# An antibody Fv against ribonuclease I

Ribonuclease I is an RNA-degrading enzyme of the Enterobacteriaceae. The site considered here combines a largely hydrophobic helical face, a neighbouring β-strand and a short helix bearing an acidic side chain, with loops around the rim.

The target sequence, which may be a single domain of the enzyme, is: MPNTVACFGFDPDAYFGTMVRLNQEIKESEAGKFLADNYGKTVSRRDFDAAFAKSWGKENVKAVKLTCQGNPAYLTEIQISIKADAINAPLSANSFLPQPHPGNCGKTFVIDKVGY

The starting binder is an antibody Fv: VH: EVQLVESGAEVKKPGASVKVSCKASGYGVADASIHWVRQAPGQRLEWMGWIFLESGRTKYSQKFQDRVTITRDTSASTAYMELSSLRSEDTAIYYCARVDEYFVLTLTGLSLIDNFYWGQGTLVTVSS VL: QSALTQPASVSGSPGQSITISCTGTSSNVGLYDAVSWFQQHPGKAPKLMLYDVSKRASGVSSRFSGSKSGNTASLTISGLQAEDEADYYCSSMTRDLIPVFGGGTKLTVL

In silico complex, binder last:
């Protein structure tokens, strides 16, 4: 069975450390705090986007794709698009790549099991 | 639709240099990269280096780093590859490829998304 | 630069399905879902067929499909046609965004 650390690339400490660092930066941002503060509650996409914008700027709200499942809609995944050459530095407003696809969560959804 | 047009074929003598241009047109992801990849007759594809068009950051293959220079013109969406001290084994088709790429972060992973758009190729022949 | 391992050749009859393998390491094929497949006819530039392991490029027939398990990616072509006869290359990316190419597979349609 291959080493799970090796599944993240040829330099496991650098790859794993990058993924963990980036997720910690998101967790500590206003968006991460919003998710933690509203665990189990129904929230609006607008309020989530405002929290993200507070840390990273309004223009970068579109870097976030939210995936939901069920009825009512439960948040199951957050995808954040990051410029290819920004991956090895601390996140800033210049790090994000807005995308046209916001996901399927609609106007409201329940914060659940996303892990922040 | 992204299209890439390379400069015309070149015939060079050993010891000379060649500079190939690659003009990208059409709409793609911001801060795309241009890769240079060559293919000698009957050989596999060989990566030479890349440049990010907006930032100008470059990376070179260790094999070519002493002889290759990749540049761009920000206003023309054009990249250039210059290979110096040419040898007969440098005879190949030189491709540029635009790569629209970005990372997607989730709680459990960091994924790279990319799409390649290839130029038509530039034949460089090195002969005495 | 290391190469990804592909069979040198595969063949099939019109209407059959074939699969081309592409084996790398945890530092490339196993690292990201950035696996691409290119078709190259003689004298032509490579043409992107699949990206992100399984997503078809614009205009590519649904007869082309892709998958990955661990460090091995696969291209499957169903309903083989004469025009599918070409060289096929896989590629992946390292952490430093350095592409690693396979050596190519010649597909013959008999």
């Amino acid at each position: 069975m291959p080493n799970t650390v090796a599944c993240f690339g040829f330099d496991p400490d650098a790859y794993f450390g990058t993924m963990v660092r980036l997720n910690q930066e998101i967790k500590e941002s206003e968006a991460g705090k919003f998710l933690a503060d509203n665990y189990g509650k129904t929230v609006s996409r607008r309020d989530f986007d405002a929290a993200f914008a507070k840390s990273w700027g309004k223009e970068n709200v579109k870097a976030v794709k939210l995936t939901c499942q069920g009825n009512p809609a439960y948040l199951t995944e957050i995808q954040i698009s990051i410029k290819a050459d920004a991956i090895n530095a601390p996140l800033s407003a210049n790090s994000f790549l807005p995308q046209p696809h916001p996901g399927n969560c609609g106007k409201t959804f329940v914060i659940d099991k996303v892990g922040y | 639709e992204v299209q890439l047009v390379e400069s015309g074929a070149e015939v060079k003598k050993p010891g000379a240099s060649v500079k190939v241009s690659c003009k990208a047109s059409g709409y793609g992801v911001a801060d795309a990269s241009i890769h240079w990849v060559r293919q000698a007759p009957g050989q596999r594809l060989e990566w030479m280096g890349w440049i990010f068009l907006e930032s100008g950051r470059t990376k070179y293959s260790q094999k070519f780093q002493d002889r290759v220079t990749i540049t761009r013109d920000t206003s023309a969406s054009t990249a250039y590859m210059e290979l110096s001290s040419l040898r007969s084994e440098d005879t190949a088709i030189y491709y540029c490829a635009r790569v629209d790429e970005y990372f997607v972060l989730t709680l459990t992973g960091l994924s790279l998304i990319d799409n390649f758009y290839w130029g038509q190729g530039t034949l460089v022949t090195v002969s005495s | 630069q290391s190469a990804l391992t592909q069979p040198a050749s595969v063949s099939g009859s019109p209407g059959q399905s074939i699969t081309i393998s592409c084996t790398g390491t945890s530092s490339n094929v196993g690292l990201y879902d950035a696996v691409s497949w290119f078709q190259q006819h003689p004298g032509k530039a490579p043409k992107l067929m699949l990206y992100d392991v399984s997503k078809r490029a614009s205009g590519v027939s649904s007869r082309f499909s892709g998958s990955k398990s661990g460090n091995t990616a696969s291209l499957t072509i169903s309903g083989l046609q004469a025009e599918d006869e070409a060289d096929y290359y896989c590629s992946s990316m390292t952490r430093d965004l350095i592409p690693v190419f396979g050596g190519g597979t010649k597909l013959t349609v008999l």

Residues are numbered sequentially along each chain, not by an antibody convention. Binder residues carry the label VH or VL, and unlabelled residues belong to the target. Every structure and every effect on binding described here is computed, with none measured in the laboratory.

In the starting model, CDR-H3 pairs its backbone with the target strand at Ile80 and Ile82, then reaches across to the helix bearing Tyr15 and Asn23. CDR-H2 lies against Ala84 and Asp85, while the light chain approaches Ala14 and Tyr15. Each step edits the best design so far, called the incumbent, and is judged against it.

## CDR-H3 and CDR-L3

The first step puts alanine in place of VH Phe103 and valine in place of VH Leu107, both in CDR-H3. The variant shows poorer predicted binding, and the starting design remains the incumbent. Alanine keeps the backbone hydrogen bond with Ile82 but loses the ring's contacts with Ala84 and Ile87. Valine preserves the leucine's interactions with Asn23, Val114 and Gly115, and also touches Tyr116. The binder shifts, giving up other contacts with Ala84 and the hydrogen bond from VH Ser55 to Asp85. The missing ring is the likelier cause, although the paired edits cannot be separated.

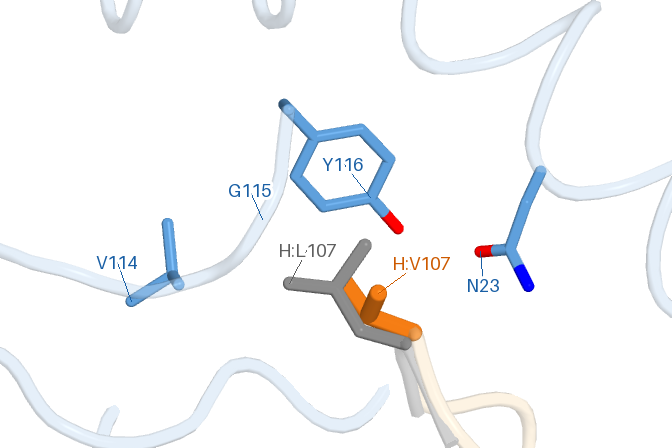
Valine in place of VH Leu107 is shown beside Asn23, Val114, Gly115 and Tyr116, with the old side chain gray, the new one orange and target residues blue. Each close-up shows one of several predicted models, with close polar atoms joined by dashes; a bond that most other predictions lack is treated as absent in the text.

The next step places serine in place of VH Ala32 in CDR-H1 and phenylalanine in place of VL Arg95 in CDR-L3. The predicted call is far better binding, and both edits enter the incumbent. Neither residue at VH position 32 touches the target consistently. At VL position 95, the arginine rests against Ala14, whereas phenylalanine lies against Tyr15 and Thr18. VH Tyr102 also gains a hydrogen bond to Gln99. An aromatic ring plausibly suits this helical face better than a flexible, charged chain, though the serine may contribute indirectly.

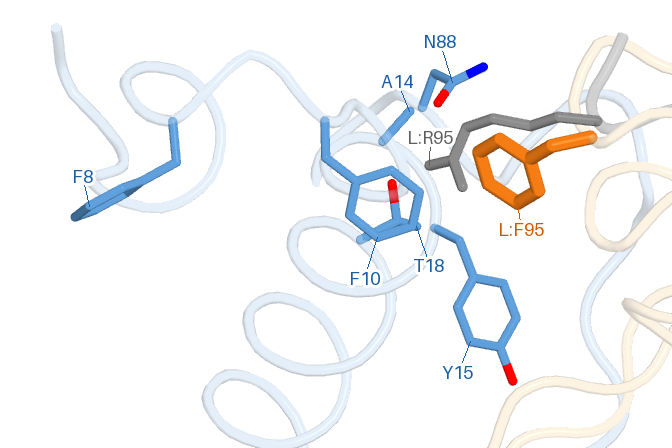
Phenylalanine in place of VL Arg95 is shown with target residues including Ala14, Tyr15 and Thr18.

## CDR-H2, the strand and the light-chain loops

Histidine in place of VH Phe52 in CDR-H2 comes together with leucine in place of VH Thr106 in CDR-H3. When introduced into this binder, the pair is predicted to impair binding severely, and it is dropped. The variant cannot be placed reliably on the target, so only the old contacts offer guidance. The phenylalanine covers Ala84 and Asp85, and the threonine lies against Glu77 and Gln79 while its backbone bonds to Asn23. Histidine may be too polar a replacement for the ring, or leucine may fit poorly among polar neighbours.

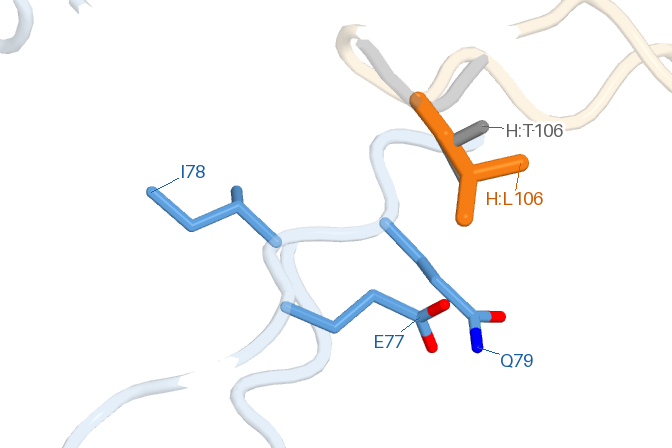
Leucine in place of VH Thr106 is shown beside Glu77, Ile78 and Gln79.

The following step makes a single edit, aspartate in place of VL Phe95. In essence, it pushes predicted binding sharply downward, so phenylalanine stays. No dependable arrangement of the complex emerges. A short carboxylate cannot supply the ring's broad contact with Tyr15 and Thr18, and it is costly to remove from water. Taken with the earlier arginine, this suggests that the position favors a nonpolar surface over either charge.

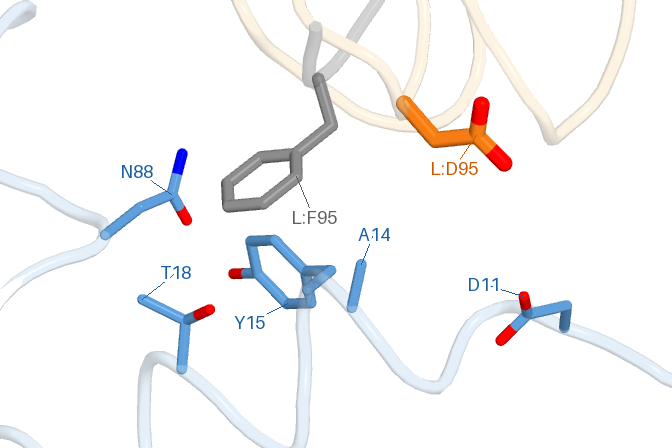
Aspartate in place of VL Phe95, laid onto the earlier design's pose, is shown with Asp11, Ala14, Tyr15, Thr18 and Asn88.

Next come serine in place of VH Val104 in CDR-H3 and tyrosine in place of VL Leu31 in CDR-L1. After these edits, the computed affinity is lower, and the incumbent stands. Serine exchanges the valine's packing against Gln79 for a hydrogen bond, and tyrosine keeps the contact with Tyr15 while reaching Phe10. Elsewhere, however, VH Glu101 leaves Ala84 and VH Tyr102 loses its hydrogen bond to Gln99. These losses may outweigh the gains, particularly as a new hydrogen bond often just replaces one with water.

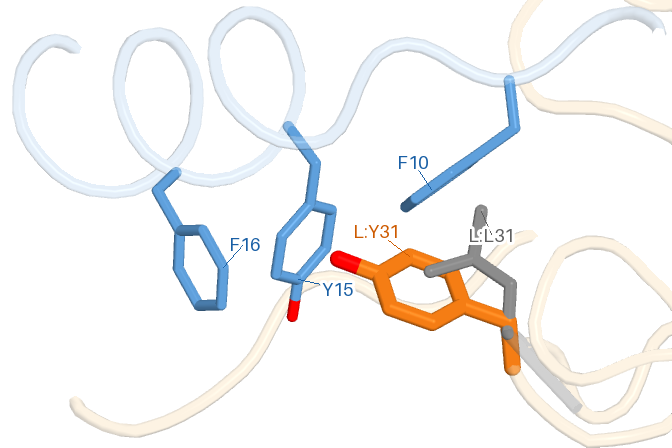
Tyrosine in place of VL Leu31 is shown beside Phe10, Tyr15 and Phe16.

Another step combines leucine in place of VH Phe52 with valine in place of VL Leu31. This variant shows much poorer binding in the model and is set aside. Both smaller side chains lose steady contact, the first with Ala84 and Asp85 and the second with Tyr15. Asp85 also loses its hydrogen bond from VH Ser55 and the salt bridge it has with VH Arg57 in the incumbent, while VH Leu110 leaves Thr18. Hydrophobic character alone appears insufficient: at one or both positions, reach and shape probably matter too.

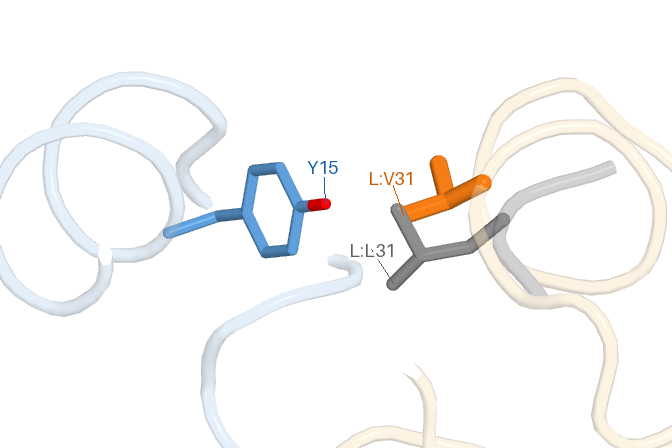
Valine in place of VL Leu31 is shown next to Tyr15.

## Around target Asp85

The next edit is glutamine in place of VH Asp31, in CDR-H1. The call is better predicted binding, and the edit joins the incumbent. The aspartate touches Lys83 but holds its negative charge close to that of Asp85. Neutral glutamine only grazes Lys83, and the contact between VH Leu110 and Thr18 is lost. Because the design improves despite reduced contact, relief of charge repulsion is the most reasonable explanation.

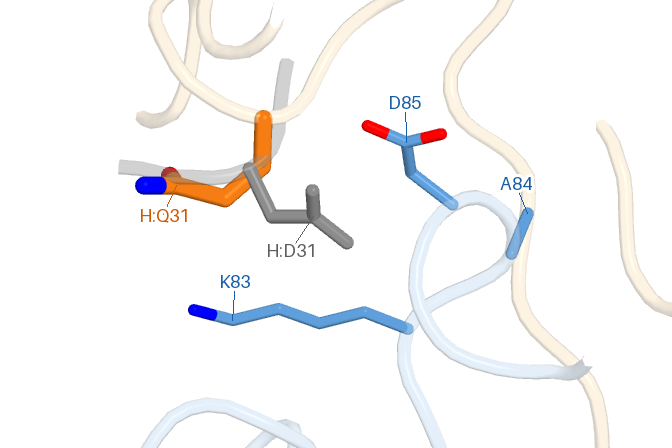
Glutamine in place of VH Asp31 is shown with Lys83, Ala84 and Asp85.

Lysine in place of VH Arg57 follows, in CDR-H2. When introduced into this binder, it has no clear effect on predicted binding, and arginine is retained. The salt bridge with Asp85 gives way to packing against that residue and a hydrogen bond to its backbone. Meanwhile VL Phe95 gains contact with Ile87, and VL Leu97 with Ala84. The exchanges seem to balance, suggesting that either basic residue can serve beside this acid.

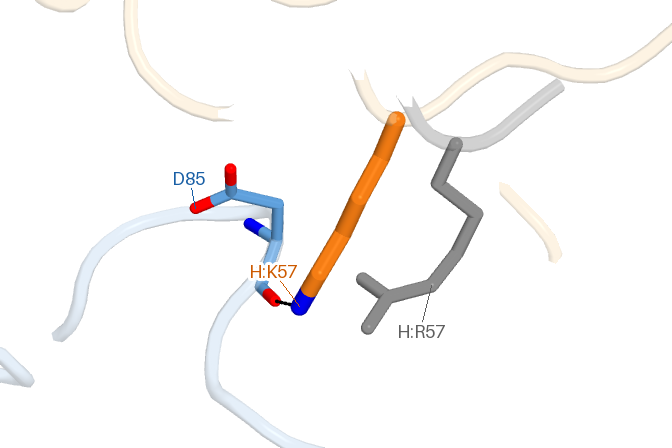
Lysine in place of VH Arg57 is shown next to Asp85.

Leucine in place of VH Phe52 now returns, accompanied by proline in place of VH Val104. Put simply, the pair pushes predicted binding far downward, and neither edit is kept. The model finds no trustworthy placement for the variant. Leucine may again fail to cover Ala84 and Asp85. The valine, which touches Gln79, sits between the residues that pair with Ile82 and Ile80, and proline could distort that pairing because its ring restricts the backbone. Either edit could account for the result.

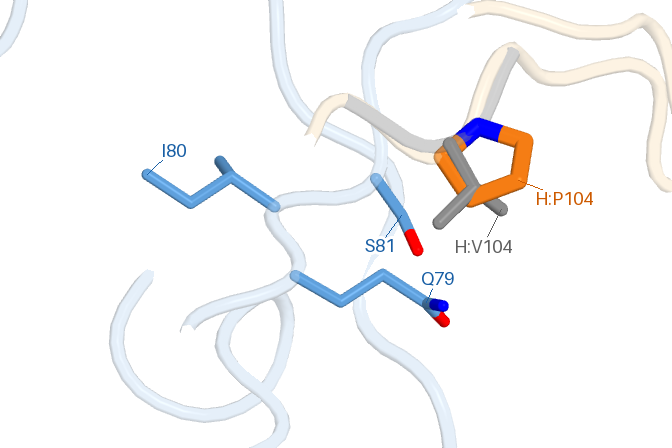
Proline in place of VH Val104 is shown beside Gln79, Ile80 and Ser81.

## Along the target helix from Asn23 to Tyr15

The next step puts phenylalanine in place of VH Leu107. After this edit, the predicted affinity is about the same, and leucine stays. The backbone hydrogen bond to Asn23 persists, as do the contacts with Val114 and Gly115, and the ring adds Tyr116. Leucine, valine and phenylalanine all preserve that hydrogen bond, so the backbone may matter more here than side-chain size.

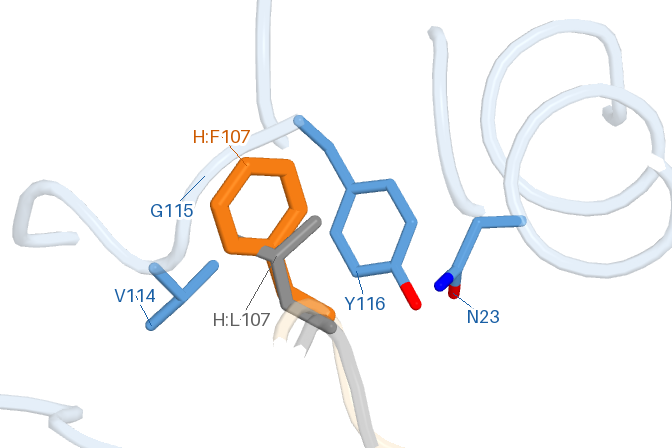
Phenylalanine in place of VH Leu107 is shown with Asn23, Val114, Gly115 and Tyr116.

Isoleucine in place of VH Asn115 in CDR-H3 is then paired with tryptophan in place of VL Tyr32 in CDR-L1. The variant shows better predicted binding and becomes the incumbent. VH position 115 has no lasting contact with the target before or after, and tryptophan lies against Tyr15 just as tyrosine does. The contacts therefore do not explain the gain. The larger ring may cover Tyr15 more fully, or isoleucine may influence the shape of CDR-H3.

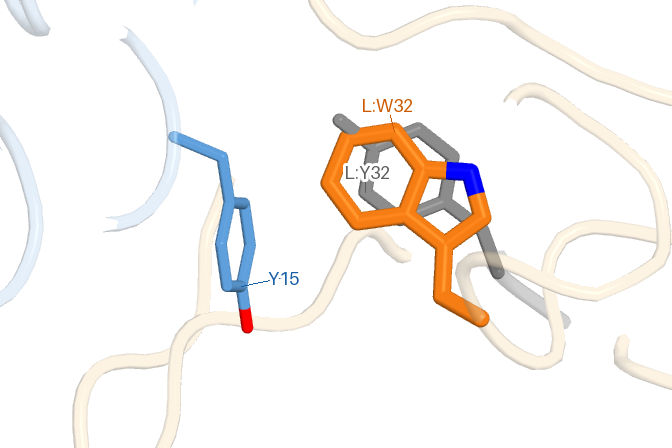
Tryptophan in place of VL Tyr32 is shown next to Tyr15.

Within CDR-H3, a step introduces glutamine in place of VH Leu105 and phenylalanine in place of VH Leu110. The computed call is far worse binding, and the incumbent is unchanged. Glutamine keeps the backbone pairing with Ile80 and the contact with Leu22, and it forms hydrogen bonds to Asn23 and the backbone of Met19, but it no longer touches Ile82. Phenylalanine stays against Tyr15 and Met19 while trading Ile87 for Thr18. The light chain gains contacts at Gly9 and Phe10, although VL Leu31 leaves Tyr15. A likely reading is that the new interactions cannot repay the loss of close hydrophobic packing between helix and strand.

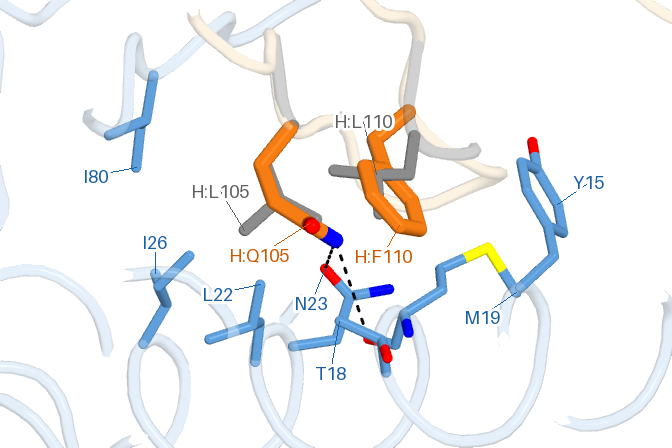
Glutamine in place of VH Leu105 and phenylalanine in place of VH Leu110 are shown with target residues including Tyr15, Met19, Leu22, Asn23 and Ile80.

Arginine in place of VH Leu110 comes next, with glutamate in place of VL Asp96 in CDR-L3. When introduced together, they are expected to impair binding greatly, and both are discarded. The position of this variant on the target is too uncertain to interpret. In the incumbent, the aspartate makes no regular contact, whereas the leucine nestles among Tyr15, Met19 and Ile87. Burying a charge there is the more probable difficulty, though the arginine is not tested alone.

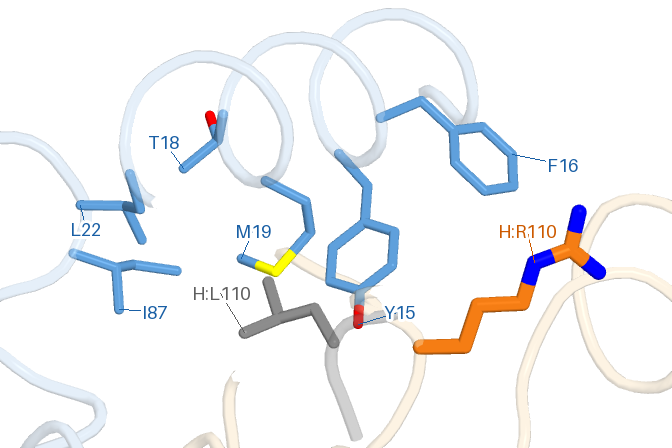
Arginine in place of VH Leu110 is shown with target residues including Tyr15, Met19, Leu22 and Ile87.

A further step puts aspartate in place of VH Ser55 in CDR-H2 and valine in place of VH Gly109 in CDR-H3. Basically, these edits push modelled binding steeply downward, and the incumbent stands. Aspartate loses the serine's hydrogen bond to Asp85, and VH Glu54 now lies close to that same acid. VH Phe52 also loses contact with Ala84, and VL Phe95 with Ala14. Valine, like glycine, only brushes Tyr15 and Met19. Repulsion around Asp85 would fit the result at VH position 31, but replacing a flexible glycine could also strain the loop.

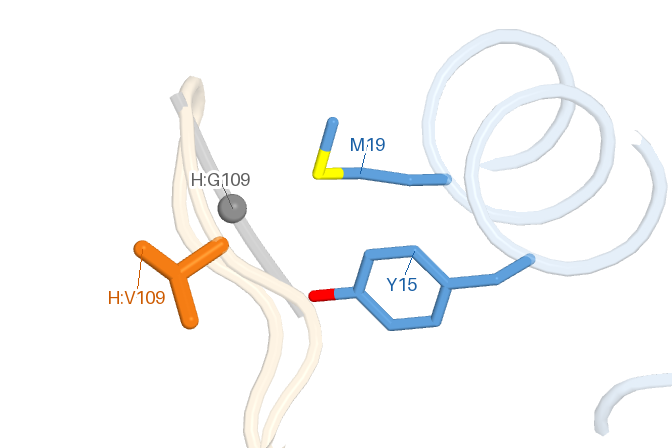
Valine in place of VH Gly109 is shown beside Tyr15 and Met19.

## The interface as a whole

The best design carries glutamine in place of VH Asp31, serine in place of VH Ala32, isoleucine in place of VH Asn115, tryptophan in place of VL Tyr32 and phenylalanine in place of VL Arg95. It is predicted to bind far better than the starting Fv, and its interface is modelled with confidence.

Its sequence is: VH: EVQLVESGAEVKKPGASVKVSCKASGYGVAQSSIHWVRQAPGQRLEWMGWIFLESGRTKYSQKFQDRVTITRDTSASTAYMELSSLRSEDTAIYYCARVDEYFVLTLTGLSLIDIFYWGQGTLVTVSS VL: QSALTQPASVSGSPGQSITISCTGTSSNVGLWDAVSWFQQHPGKAPKLMLYDVSKRASGVSSRFSGSKSGNTASLTISGLQAEDEADYYCSSMTFDLIPVFGGGTKLTVL

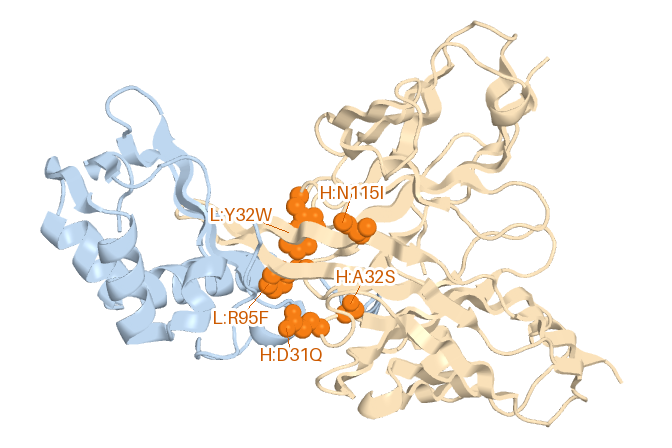
The whole final complex is shown with the target pale blue, the binder pale orange and the side chains that differ from the start as orange spheres.

The predictions favor a binder whose CDR-H3 pairs with the target backbone at Ile80 and Ile82 and surrounds that pairing with hydrophobic side chains: VH Phe103 against Ala84 and Ile87, VH Leu105 against Leu22 and Ile82, and VH Leu110 among Tyr15, Met19 and Ile87. Around Tyr15, they favor aromatic rings at VL positions 32 and 95, alongside VL Leu31. Around Asp85, they favor the ring of VH Phe52, the hydroxyl of VH Ser55, a basic residue at VH position 57 and a neutral one at VH position 31. VH position 107 accepts either leucine or phenylalanine.

Since many edits come in pairs, the cautions apply more firmly to regions than to single residues. The predictions disfavor acidic side chains near Asp85, polar or charged groups at the hydrophobic anchors, smaller replacements for those anchors, and proline within the strand-pairing segment. Added contacts at the rim are not expected to compensate for disturbing this core.